Researcher: A lysine on a helix near the target's C-terminus meets both the framework and CDR3 of our starting nanobody. The target is a cupin type-2 domain-containing protein.

Target sequence: MSGKEPYASEDEFKKRVIHYPQVPLTELVPGSNSHLVFGERAMVSFLTMSANSYFPPHRHEAEQIMTVIEGYMDEIIEGKLYRVKKGDVIILPSNIEHGGRLREVDCKVIDIFIPPREDYREKYLKTLEKAKKGKN

Starting nanobody: QVQLQESGGGLVQAGGSLRLSCAASGSLSVQFVMGWYRQAPGKQRELVAAIIGYSYTYYANSVKGRFTISRDNAANTVYLQMNSLKPEDTAVYYCNVNTPDSEDDVEDYWGQGTQVTVSS

Modeller: That is target Lys132, numbering each chain sequentially rather than by an antibody scheme. All structures and binding effects here are computed, not measured.

Researcher: What is the net effect of mutating binder Val33 to Trp and Glu103 to Asn?

Modeller: A predicted loss in binding. Val33 in CDR1 rests against target Leu128, while Glu103 in CDR3 only grazes target Gln22. The variant has no reliable pose. Tryptophan may crowd the helix, but neither mutation is isolated.

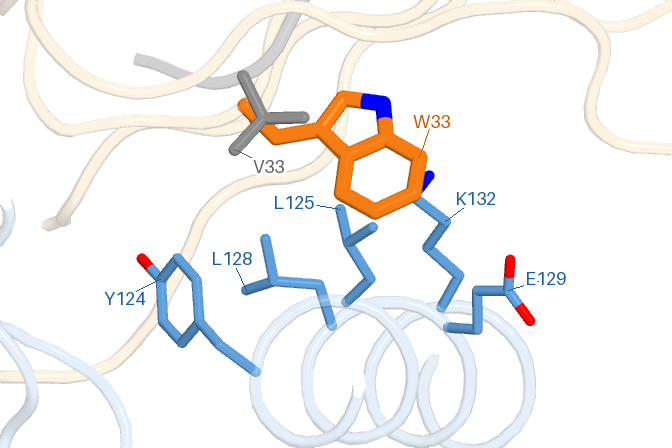
Val33 to Trp near target Leu125, Leu128 and Lys132, with the old side chain gray, the new one orange and target residues blue. In every panel, a dashed line is a polar contact in that particular model; the text counts only contacts that most of the models share.

Researcher: Consider Asn96 to Ser with Asn98 to Tyr in CDR3. Do they raise, lower or preserve binding?

Modeller: They are predicted to preserve it. Ser96 loses the hydrogen bond to target Lys132, while Tyr98 keeps the Leu128 contact and adds packing against that lysine, perhaps compensating. Binder Ile52 also loses target Arg121. The starting sequence remains the working design.

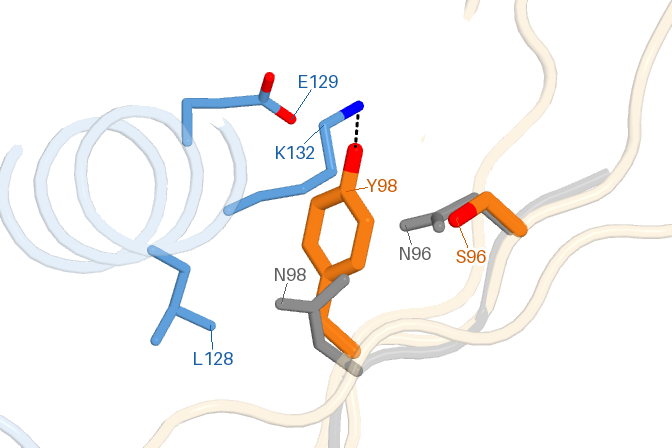
Asn96 to Ser and Asn98 to Tyr near target Leu128, Glu129 and Lys132.

Researcher: Might Leu28 to Arg with Tyr54 to Leu bind more poorly?

Modeller: Yes, poorer binding is expected. Leu28 in CDR1 brushes target Lys14 and Lys15, where arginine could be repelled. Tyr54 in CDR2 lies against target Gly39 and Glu40. Without a dependable pose, the cause stays uncertain.

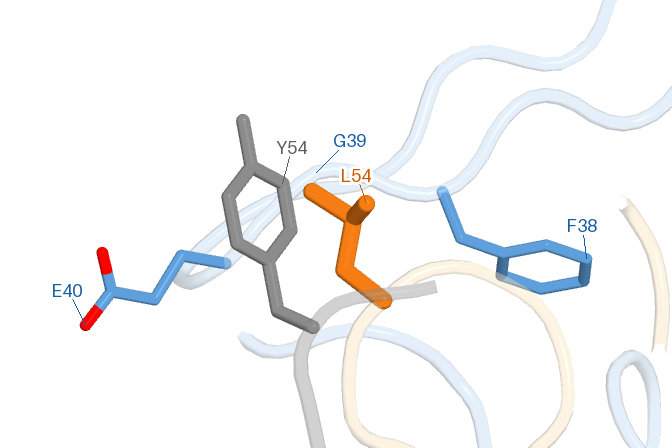
Tyr54 to Leu, laid onto the earlier design's pose, near target Phe38, Gly39 and Glu40.

Researcher: Explain what Ala50 to Ser with Tyr54 to Asn does.

Modeller: This CDR2 pair impairs predicted binding and gives no convincing pose. Ala50 skims target Leu125, so serine may suit that greasy neighbour poorly, or asparagine may miss the ring's packing on the target loop.

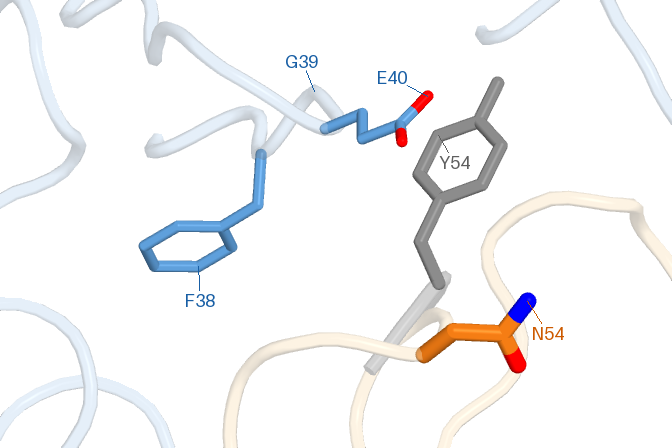
Tyr54 to Asn, laid onto the earlier design's pose, near target Phe38, Gly39 and Glu40.

Researcher: What is the net effect of Tyr56 to Phe and Asp108 to Leu?

Modeller: A computed loss. Tyr56 in CDR2 hydrogen-bonds to the target's Glu40 backbone and contacts Pro116 and Arg121; Asp108 in CDR3 lies against target Lys132. Removing the hydroxyl or the negative charge could matter, but the variant cannot be placed reliably.

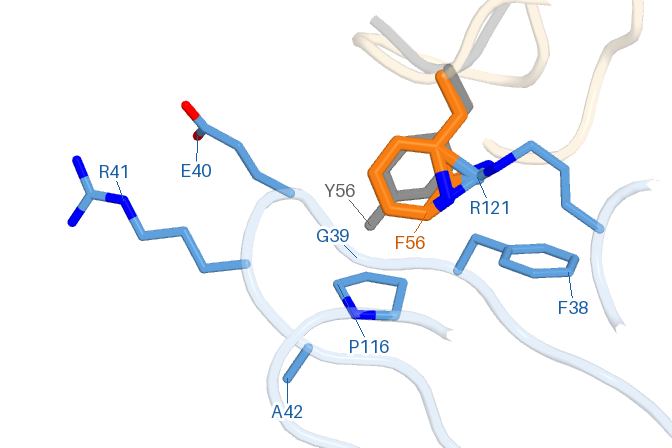
Tyr56 to Phe near target Glu40, Pro116 and Arg121.

Researcher: Consider Leu28 to Tyr with Ser102 to Ile. Does binding rise, fall or hold?

Modeller: It is predicted to fall. Leu28 and CDR3's Ser102 hardly reach the target, the latter near Gln22, and the new pose is uncertain. The contacts do not explain this loss.

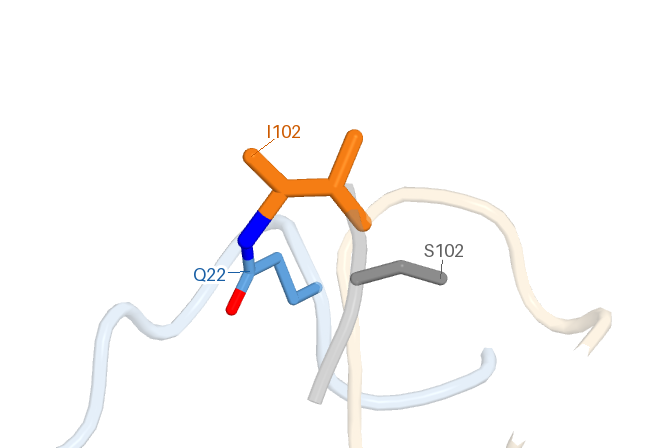
Ser102 to Ile near target Gln22.

Researcher: Might Glu107 to Asp bind more poorly?

Modeller: No, it is expected to bind better. Neither side chain at this CDR3 position makes steady target contact, so the shorter acid presumably acts indirectly. Binder Asp108 gains a salt bridge to target Lys132, and Val33 reaches target Tyr124. Meanwhile, Asp101 loses its bridge to target Lys14, and Val106 leaves target Pro24. Asp107 is the first mutation carried into the working design.

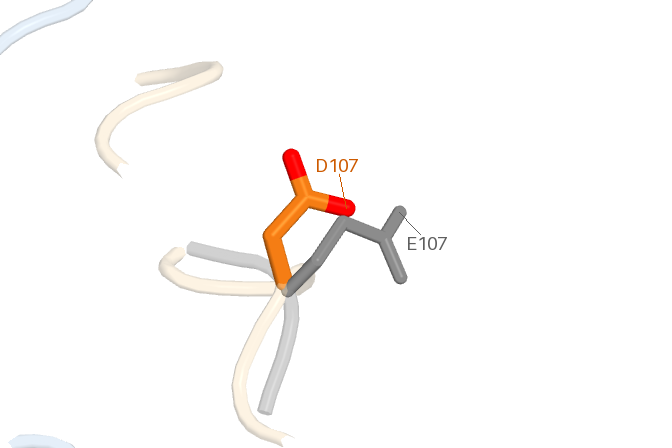
Glu107 to Asp, with no target residue close enough to draw.

Researcher: Explain what Ser29 to Phe, Val30 to Ala, Tyr56 to Ser and Asn98 to Thr do together.

Modeller: They enhance modelled binding. In CDR1, Phe29 packs against target Gln22 and Val23, whereas serine made little contact, and Ala30 keeps the backbone hydrogen bond with target Lys14. Ser56 trades the bond to target Glu40 for one to Arg121 and touches Phe38. Thr98 retains target Leu128 and adds packing and a hydrogen bond to Lys132, a plausible fit for its methyl and hydroxyl groups. All four carry forward, though none can be credited alone.

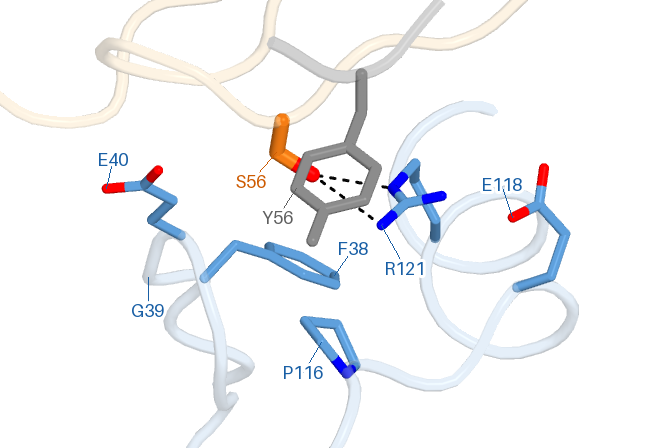
Tyr56 to Ser near target Phe38, Glu40 and Arg121.

Researcher: What is the net effect of Asp101 to Ala and Asp104 to Tyr in CDR3?

Modeller: Essentially none is predicted. Neither aspartate makes much contact. Tyr104 packs against target Leu25, and binder Glu103 gains a backbone hydrogen bond to it, yet these additions bring no clear benefit. The working design stays.

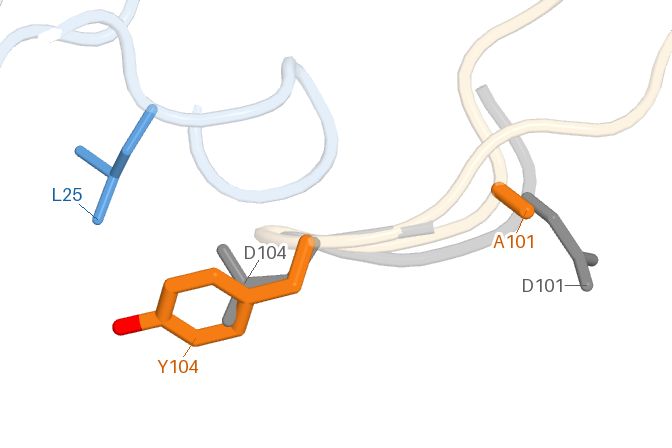
Asp101 to Ala and Asp104 to Tyr, with target Leu25.

Researcher: Consider Ala30 to Leu, Val33 to Leu, Glu103 to Val and Asp107 to Asn. Do they raise, lower or preserve binding?

Modeller: They roughly preserve predicted binding. Position 30 loses its backbone bond with target Lys14, position 33 its contact with Leu125, position 103 its packing on Leu25, and position 107 a salt bridge it now makes to Lys135. Binder Gln31 also loses its hydrogen bonds. Binder Phe32 may compensate by engaging target Val23, Pro24 and Tyr124. None is kept.

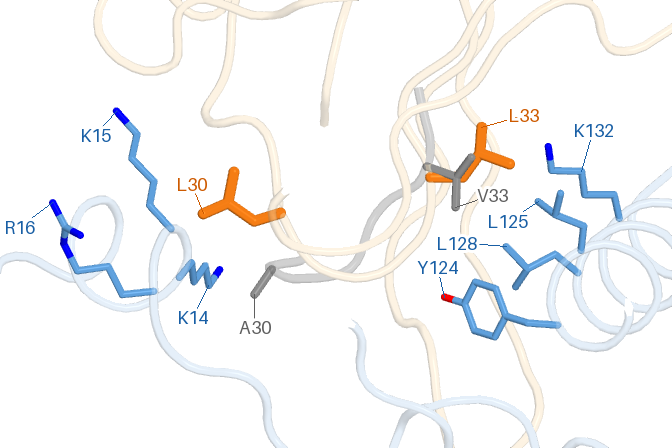
Ala30 to Leu and Val33 to Leu near target Lys14, Lys15, Leu125 and Leu128.

Researcher: Might Asp101 to Ala with Asp105 to Ser bind more poorly?

Modeller: No, similar binding is expected. Ala101 just brushes target Gln22, and Ser105 gives up the aspartate's packing against target Lys135, suggesting that contact is dispensable here. The working design is unchanged.

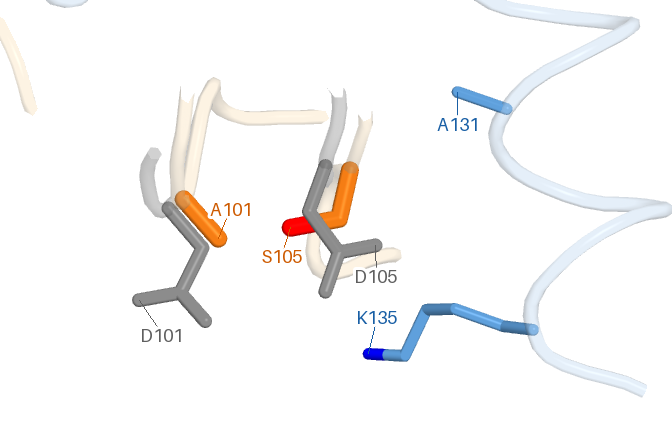
Asp101 to Ala and Asp105 to Ser, with target Ala131 and Lys135.

Researcher: Explain what Ser27 to Gln, Leu28 to Ile, Ala30 to Leu and Tyr58 to Ile do.

Modeller: They greatly impair predicted binding, leaving no trustworthy pose. Ser27 and Ala30 hydrogen-bond with target Lys14, which Leu28 grazes, and Tyr58 in CDR2 covers target Leu125. Both patches may be disturbed. Leu30 was tolerated in another combination, so it cannot simply take the blame.

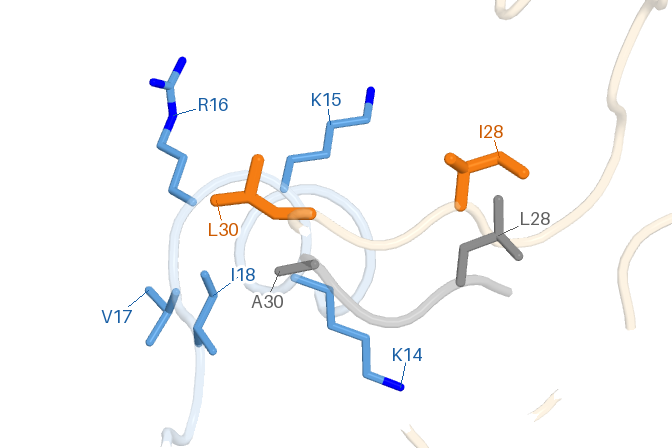
Ala30 to Leu and Leu28 to Ile near target Lys14, Lys15 and Ile18.

Researcher: What is the net effect of Ala30 to Ser and Tyr54 to Asp?

Modeller: A large predicted loss. Ala30 nestles against target Lys15 and Ile18, where a hydroxyl may be costly to bury. Tyr54 now only skims target Lys15 and Arg16, but aspartate might be repelled by target Glu40. With no reliable pose, both ideas are inferences.

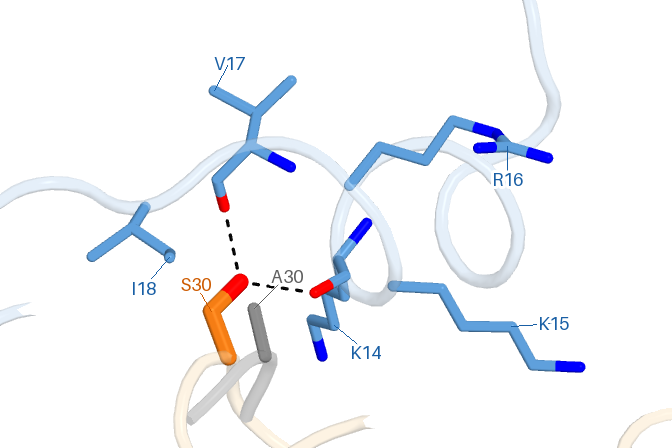
Ala30 to Ser near target Lys14, Lys15 and Ile18.

Researcher: Consider Phe29 to Pro, Tyr54 to Arg, Thr98 to Val and Asp104 to Tyr. Does binding rise, fall or hold?

Modeller: It is predicted to hold. Pro29 loses the ring's packing, Val98 keeps its packing but cannot hydrogen-bond to target Lys132 through its side chain, and binder Ser27 and Ser56 lose hydrogen bonds. Arg54 gains a salt bridge to target Glu40, and Tyr104 meets target Leu25. These changes may cancel, and none carries forward.

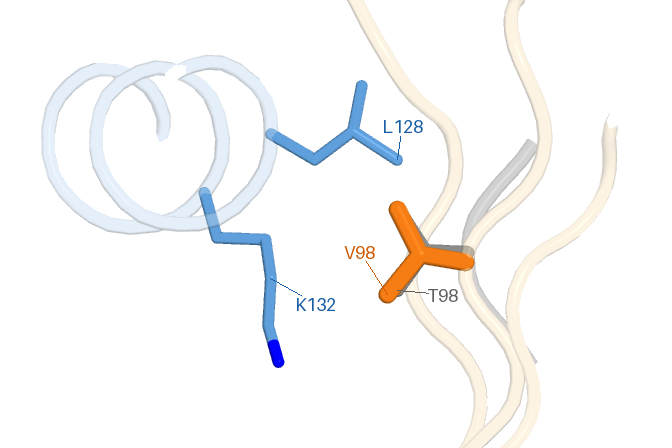
Thr98 to Val near target Leu128 and Lys132.

Researcher: Might Phe32 to Val with Glu103 to Ala bind more poorly?

Modeller: No, far better binding is predicted. Position 32 in CDR1 has no steady target contact before or after. Where Glu103 packed against target Leu25, Ala103 forms a backbone-to-backbone hydrogen bond. Binder Asp105 gains a salt bridge to target Lys135, and Ser27 switches from target Lys14 to Asp11. Smaller side chains may let the loops settle, since that Leu25 bond appeared earlier without a gain. Both mutations join the working design.

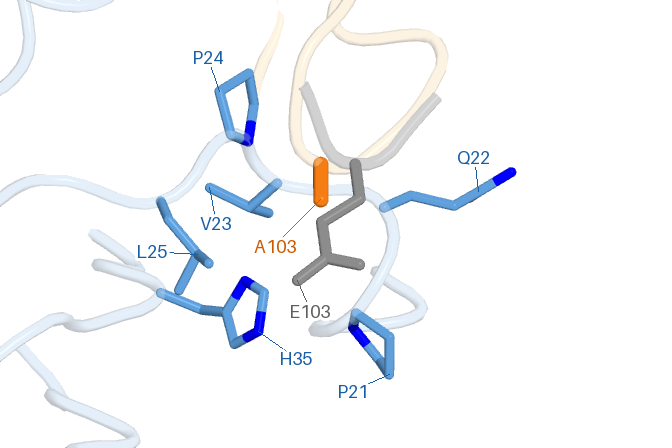
Glu103 to Ala near target Gln22, Pro24 and Leu25.

Researcher: Explain what Asp101 to Ala and Asp104 to Tyr do on this working design.

Modeller: They enhance predicted binding, and both are kept. Position 101 still only grazes target Gln22, while position 104 swaps a faint touch on target Ala131 for aromatic packing against Leu25. This pair was neutral in an earlier trial, so its benefit appears to depend on Val32, Ala103 or both.

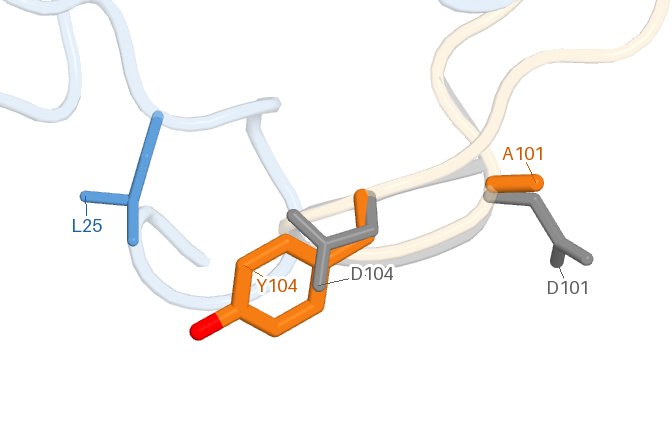
Asp101 to Ala and Asp104 to Tyr, with target Leu25.

Researcher: Which design is best overall?

Modeller: This last one, predicted to bind far better than the start, with a confidently modelled interface: QVQLQESGGGLVQAGGSLRLSCAASGSLFAQVVMGWYRQAPGKQRELVAAIIGYSSTYYANSVKGRFTISRDNAANTVYLQMNSLKPEDTAVYYCNVTTPASAYDVDDYWGQGTQVTVSS

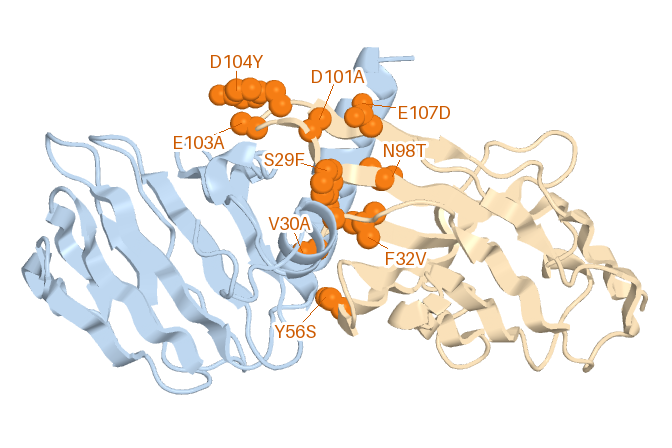
The final complex, with the target pale blue, the binder pale orange and side chains that differ from the start as orange spheres.

Researcher: What does this target want from a binder?

Modeller: The predictions favor hydrophobic cover for target Leu125 and Leu128, supplied by binder Val33, Ile52 and Tyr58, with polar partners around it. Binder Tyr37, Asn96 and Thr98 hydrogen-bond to target Lys132, Asp105 and Asp107 pair with target Lys135, and Ser56 bonds to target Arg121.

They also favor engaging the target's backbone: binder Ala30 at Lys14, Gln31 at Leu36 and Phe38, and Ala103 at Leu25. An aromatic residue at binder position 104 appears useful once positions 32 and 103 are smaller.

They argue against tryptophan at 33, serine at 30, leucine, asparagine or aspartate at 54, and isoleucine at 58, and against making 56 and 108 both nonpolar. Those warnings all come from combined mutations, so each is tentative for any single position.